Designing a helical minibinder for a Myxococcaceae response regulatory domain

This site, on a response regulatory domain-containing protein from Myxococcaceae, mixes hydrophobic side chains with acidic groups, a lysine and exposed loop backbone. A binder has to cover the greasy parts without leaving polar groups stranded away from water. All structures and binding effects here are computed, and none has been tested experimentally.

Target sequence: MGKRPTVLVLNGSEDLIEALEELLSEVGFQTKGARVQDIARGPLDFTTLVKETHPAVIVYDISVPFDLSWATFQKLAASPAAAGIPFVLTTTNREGAKEYTGPDVIELLLKPYDIDQFTRAVSLAARQGAGGAAVR

Starting binder: MKEEFKKEELFDMYIILQVAIFRLSQLIPDEEDREKFYEVGYEALKKAFEEALEELEKEEKNQ

In silico complex, binder last:
Amino acid sequence: MGKRPTVLVLNGSEDLIEALEELLSEVGFQTKGARVQDIARGPLDFTTLVKETHPAVIVYDISVPFDLSWATFQKLAASPAAAGIPFVLTTTNREGAKEYTGPDVIELLLKPYDIDQFTRAVSLAARQGAGGAAVR
Amino acid sequence: MKEEFKKEELFDMYIILQVAIFRLSQLIPDEEDREKFYEVGYEALKKAFEEALEELEKEEKNQ
Repeated sequence: MGKRPTVLVLNGSEDLIEALEELLSEVGFQTKGARVQDIARGPLDFTTLVKETHPAVIVYDISVPFDLSWATFQKLAASPAAAGIPFVLTTTNREGAKEYTGPDVIELLLKPYDIDQFTRAVSLAARQGAGGAAVR
Repeated sequence: MKEEFKKEELFDMYIILQVAIFRLSQLIPDEEDREKFYEVGYEALKKAFEEALEELEKEEKNQ
């Protein structure tokens, strides 16, 4: 059966990216992390990143300022490169969380979350992305 | 420095420390001992986090 599935971790905090990559590697994933600002206003091309990593799941953090972060997510999710790839969203924005939905958004986790909750959400999304694309 | 920025840092640190406790627990070969270690560490972290969050929220009210 090929290599372990890859999770693309998109966040503004390098320390949190590193911690999540360590967690996900321990539980059986390959990972690639990138800062959202390097994609949105910097040198990283999202299409190239996705093509090179073939992620089974993209984890994206909606951070302050929330409206800008959400708008950036919508642009990335609308990219043809992301078609069919499930997203797991995280945010501290409890009051705005109802608006954070989309056809590829499998789950939204409110920070602070438990790492078991996070790992379960990513695992579930990774399996649905692979199976769902084949069936529906 | 804005209080929302401090809360984001606290929330991120809480997650980072959970991962650290998990990784330490993986050094324990016996499954029951490992689960107990993780639970004790997590409860201590949760208590410290809740106290820190309460202090930040008191400071916000006093601004």

The binder makes most of its contacts through its first helix. Each mutant is made from and compared with the reference, the best design so far, which is initially the starting binder.

The first mutant changes tyrosine 38 to tryptophan, where the binder's second helix rests on target Ile115. Predicted binding is essentially unchanged, and the substitution is not kept. Tryptophan touches the same residue, so the larger ring seems to add little.

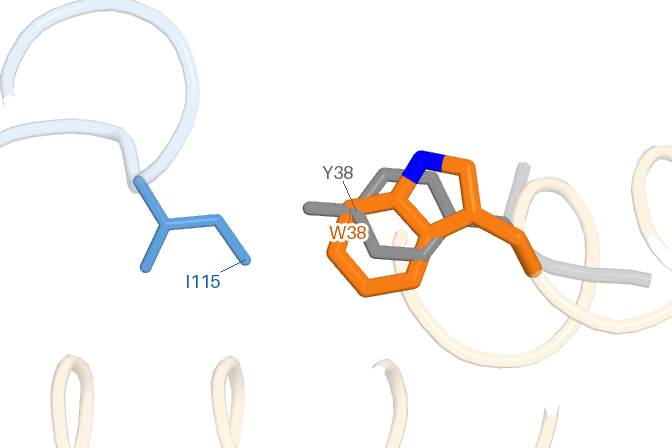
Tyrosine 38 to tryptophan beside target Ile115, with the old side chain gray, the new one orange and target residues blue, as in all close-ups. In every panel, a dashed line is a polar contact in that particular model; some don't hold up in repeat predictions, and the text doesn't count them.

The next combines aspartate 12 to tyrosine, isoleucine 15 to arginine, glutamine 18 to histidine and valine 19 to alanine in the first helix. The original residues form a salt bridge to target Lys111, hydrogen-bond to the backbone of its Tyr113 and Ile115, and cover its Leu16, Ala19 and Leu23. Predicted binding is far weaker. The model cannot place this mutant reliably, and no single substitution can be blamed.

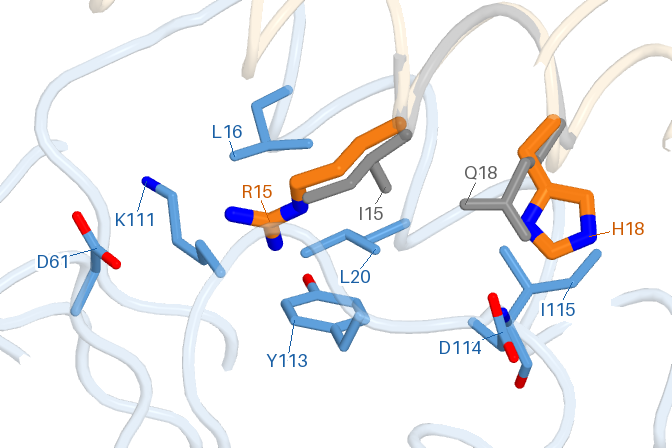
Isoleucine 15 to arginine and glutamine 18 to histidine, overlaid on the reference pose near target Leu16, Lys111, Tyr113 and Ile115.

Phenylalanine 22 to isoleucine replaces a ring lying across target Leu23, Glu26 and Ile115. Computed binding goes down. Isoleucine reaches only Ile115, which binder Tyr38 no longer touches, suggesting that the ring's breadth is needed to span this patch.

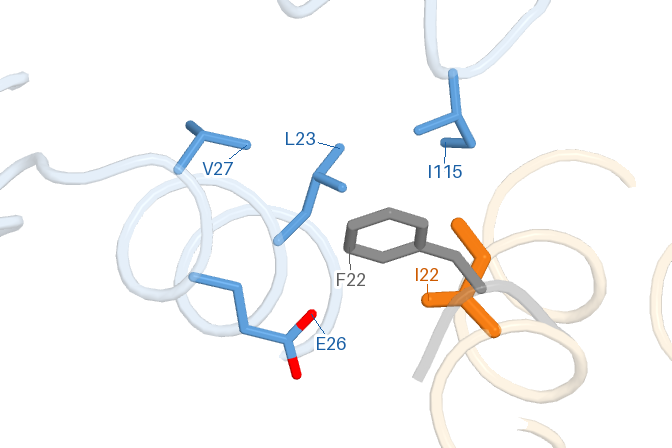
Phenylalanine 22 to isoleucine near target Leu23, Glu26 and Ile115.

Glutamine 18 to arginine alters the amide that bonds to the backbone of target Tyr113 and Ile115 while lying against Asp114 and Ile115. The mutant is predicted to bind much worse. Arginine forms a salt bridge with Asp114, but this apparently cannot repay the lost backbone bonds and Ile115 contact.

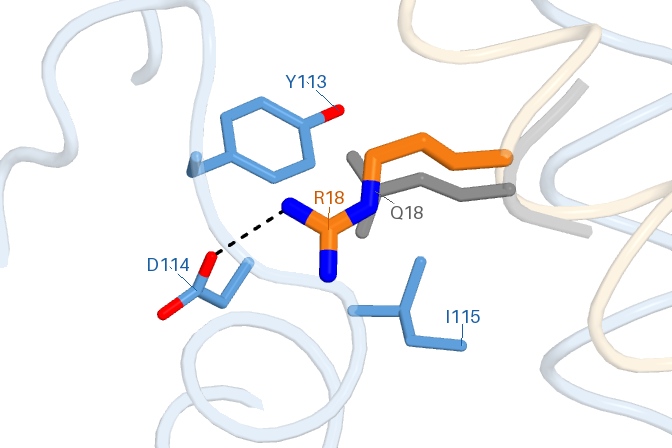
Glutamine 18 to arginine beside target Tyr113, Asp114 and Ile115.

Valine 19 to tyrosine enlarges a residue seated on target Ala19 and Leu23. Predicted binding is sharply reduced. Tyrosine adds contact with target Glu22, but binder Ile16 loses its packing on Ala19 and binder Arg23 its packing on Glu22. The ring probably crowds its neighbors.

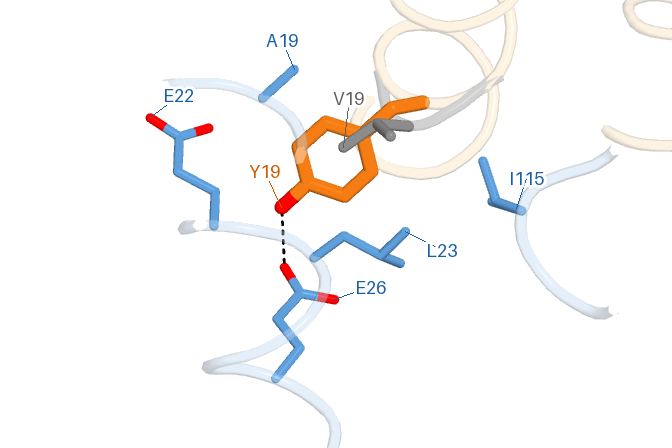
Valine 19 to tyrosine among target Ala19, Glu22 and Leu23.

Glutamine 18 to tryptophan puts an aromatic ring in place of the amide that holds the target's loop backbone. Computed binding falls steeply. The ring touches target Asp114 and Ile115 without the backbone hydrogen bonds, so packing alone seems insufficient.

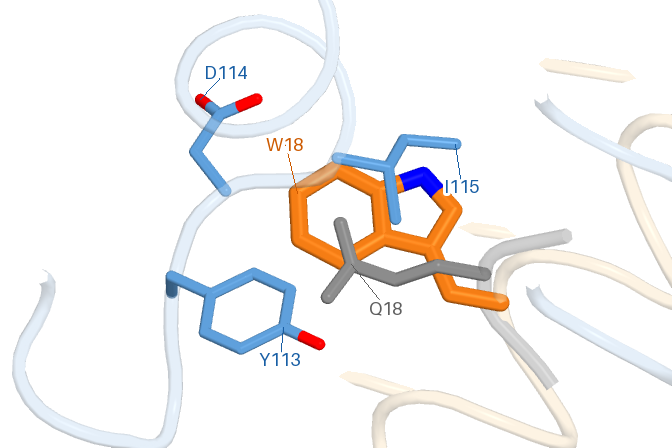
Glutamine 18 to tryptophan against target Tyr113, Asp114 and Ile115.

Arginine 23 to histidine changes the salt-bridge partner of target Glu22. By the model, this mutant is less likely to bind. Histidine only grazes target Glu26 and probably lacks the reach and charge to engage Glu22.

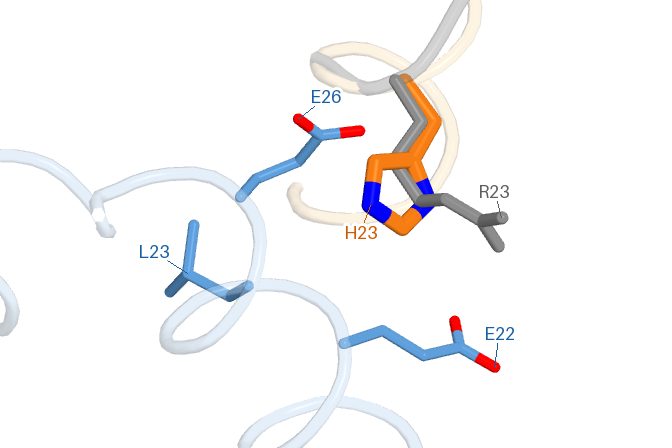
Arginine 23 to histidine near target Glu22 and Glu26.

Isoleucine 16 to leucine moves a methyl branch in a side chain touching target Asp15, Leu16 and Ala19. Predicted binding is weaker. Leucine keeps Asp15 and Leu16 but misses Ala19, which suggests that shape matters even at equal size.

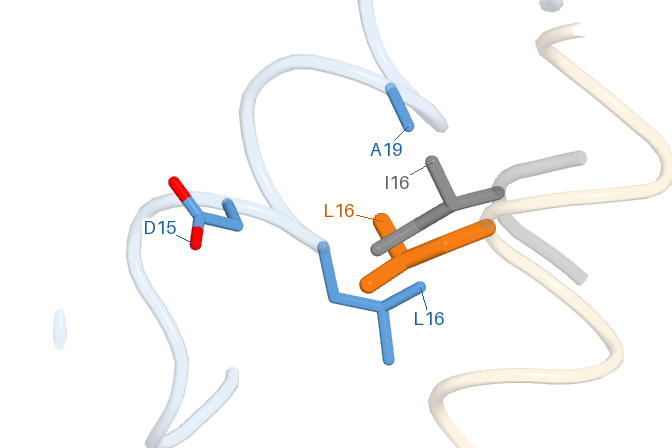
Isoleucine 16 to leucine against target Asp15, Leu16 and Ala19.

Glutamine 18 to threonine offers a shorter polar group to the backbone of target Tyr113 and Ile115. Predicted binding is reduced, though less than with arginine or tryptophan. Threonine only packs against Ile115. All three lose the backbone bonds, and the larger two may also fit poorly.

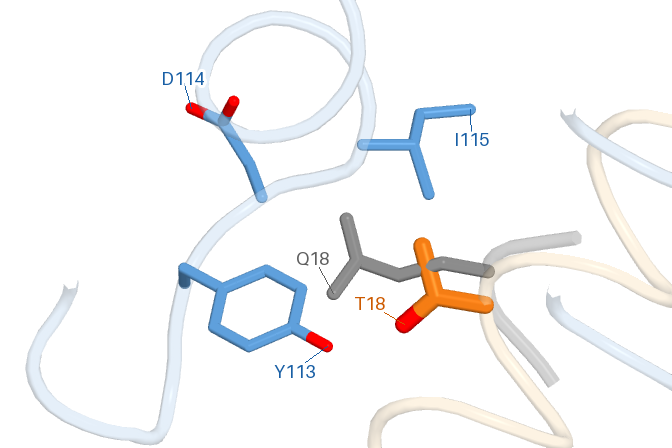
Threonine in place of glutamine 18, with target Tyr113, Asp114 and Ile115.

Another mutant joins phenylalanine 11 to tryptophan, tyrosine 14 to histidine, glutamine 18 to serine and phenylalanine 22 to isoleucine. Binder Phe11 and Tyr14 flank target Pro112, with Phe11 also on Thr92, while Gln18 and Phe22 meet Ile115. It is predicted to bind far worse, and no dependable pose emerges. Isoleucine 22 is already unfavorable alone, but the other contributions cannot be separated.

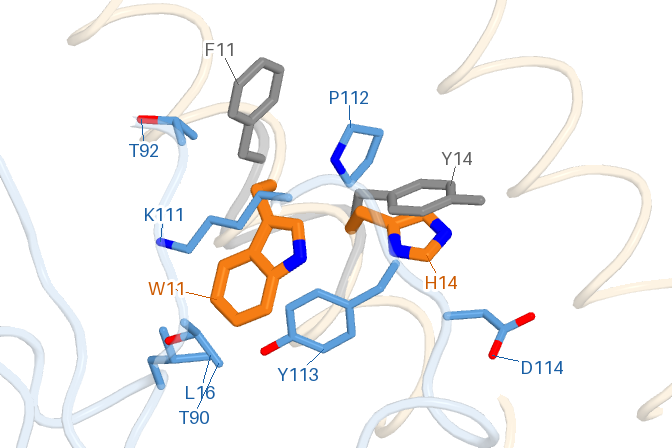
Phenylalanine 11 to tryptophan and tyrosine 14 to histidine near target Thr92, Lys111 and Pro112.

Glutamate 8 to arginine reverses the charge of a residue that touches target Val64, hydrogen-bonds to Thr92 and pairs with Lys111. Computed binding hardly moves, and glutamate stays. Arginine merely brushes Val64, and binder Asp12 loses contact with target Leu16. The contacts do not explain why these losses cost so little.

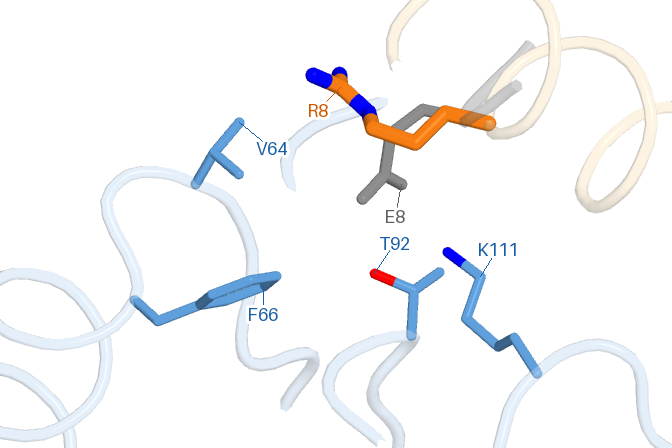
Glutamate 8 to arginine near target Val64, Thr92 and Lys111.

Phenylalanine 11 to valine shrinks a side chain resting on target Thr92 and Pro112. Predicted binding is stronger, and this mutant becomes the reference. Valine keeps those contacts and adds target Lys111, while binder Glu4 now meets target Val64. The compact side chain may let the helix settle closer.

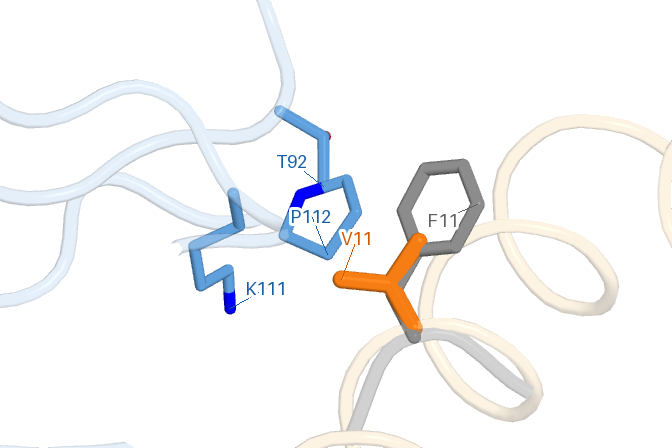
Phenylalanine 11 to valine beside target Thr92, Lys111 and Pro112.

Aspartate 12 to asparagine neutralizes a residue that lies on target Leu16 and forms a salt bridge with Lys111. Predicted binding is about the same, so the reference stands. Asparagine keeps the Leu16 contact and hydrogen-bonds to Lys111, seemingly an adequate replacement, although binder Gln18 stops touching target Asp114.

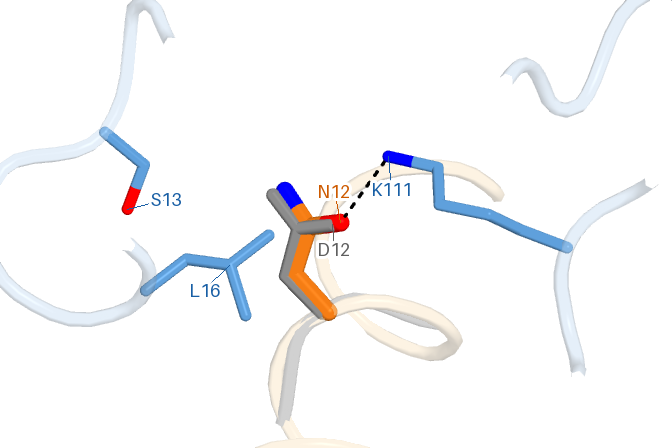
Aspartate 12 to asparagine near target Ser13, Leu16 and Lys111.

Aspartate 12 to asparagine returns with glutamate 4 to aspartate, glutamate 31 to proline and glutamate 60 to isoleucine. Binder Glu4 touches target Val64, while Glu31 and Glu60, in the second helix, have no lasting target contact. Predicted binding is improved, and all four substitutions enter the reference. Binder Asp4 reaches target Val64 and Phe66, Asn12 bonds to target Lys111, and Pro31 and Ile60 stay clear of the target. Binder Phe5 loses its packing on Val64, and Glu8 its bond to target Thr92. The Phe66 contact may help, but the gain cannot be assigned to one substitution.

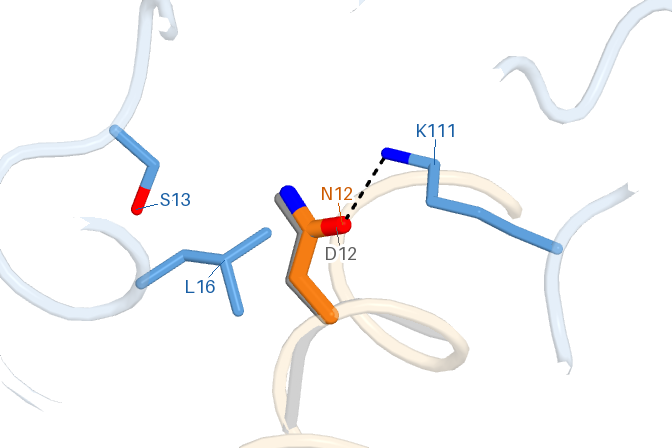
Aspartate 12 to asparagine within the combined mutant, with target Ser13, Leu16 and Lys111.

Asparagine 12 to aspartate restores the charge at the position touching target Leu16 and Lys111. Computed binding is level with the reference, which keeps asparagine. The salt bridge returns to no clear benefit, implying that the preceding gain comes from among the other three substitutions.

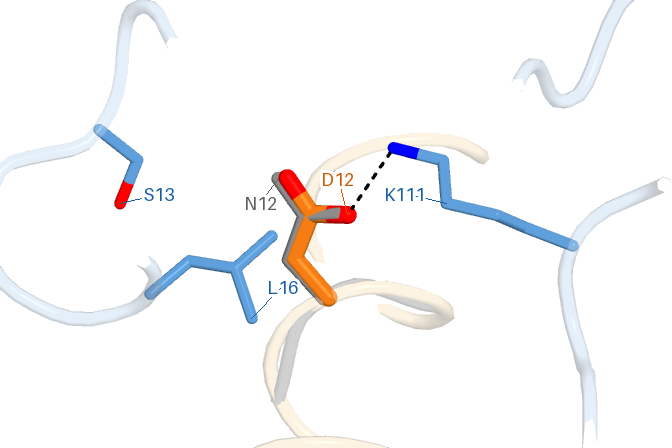
Asparagine 12 to aspartate beside target Ser13, Leu16 and Lys111.

Valine 11 to glutamine places an amide against target Thr92, Lys111 and Pro112. Predicted binding is much weaker. Glutamine touches the same residues, so the contacts alone give no explanation. Burying a polar group without a hydrogen-bond partner is a plausible cost.

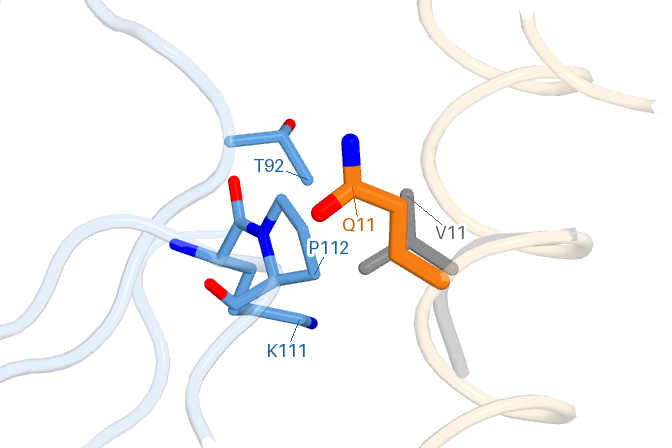
Valine 11 to glutamine among target Thr92, Lys111 and Pro112.

A further mutant carries phenylalanine 5 to leucine, isoleucine 15 to leucine, isoleucine 16 to leucine and tyrosine 42 to isoleucine. Binder Phe5 skims target Val64, Ile15 touches target Leu16, Lys111 and Tyr113, Ile16 reaches target Ala19, and Tyr42 hydrogen-bonds to target Asp114. Computed binding goes down. Binder Leu5 packs against Val64, Met1 gains target Pro65 and Leu15 keeps its partners, but the Ala19 contact and Asp114 bond vanish. Leucine 16, unfavorable alone, probably contributes.

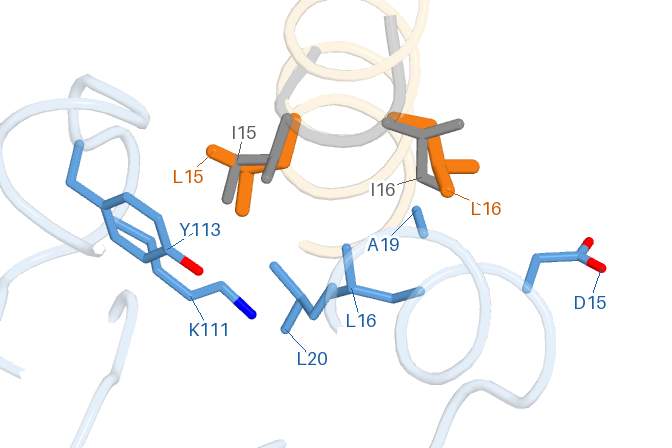
Isoleucine 15 to leucine and isoleucine 16 to leucine near target Leu16, Ala19, Lys111 and Tyr113.

The best design overall carries Asp4, Val11, Asn12, Pro31 and Ile60. It is predicted to bind better than the starting binder, and its interface is modeled with confidence.

Final binder: MKEDFKKEELVNMYIILQVAIFRLSQLIPDPEDREKFYEVGYEALKKAFEEALEELEKEIKNQ

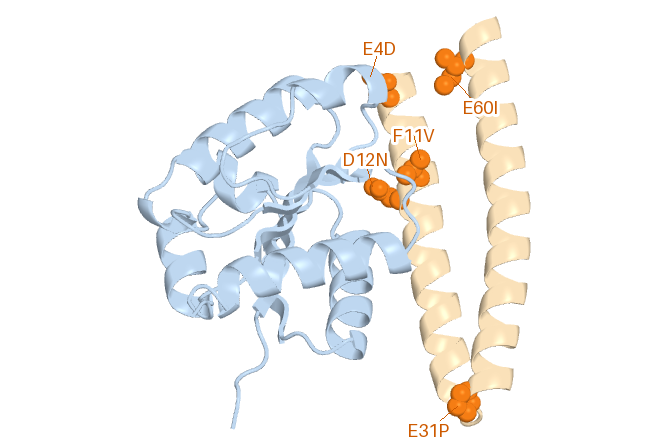
The final complex, with the target pale blue, the binder pale orange and side chains that differ from the start as orange spheres.

The predictions favor a binder with glutamine at position 18 to hydrogen-bond to the backbone of target Tyr113 and Ile115, and a compact nonpolar residue at 11 against target Thr92, Lys111 and Pro112. Along the target's helix, they favor isoleucine at 16 and valine at 19 over Ala19, a broad ring at 22 across Leu23 and Ile115, and arginine at 23 for Glu22. Binder Tyr14, Ile15, Tyr42 and Phe49 add contacts with the target's loop but are not tested singly. Position 12 accepts aspartate or asparagine, 38 accepts tyrosine or tryptophan, and 8 tolerates charge reversal in the starting design. The predictions argue against glutamine at 11, leucine at 16, bulk at 19, shortening 22 or 23, and giving up the backbone bonds at 18, even for a new salt bridge.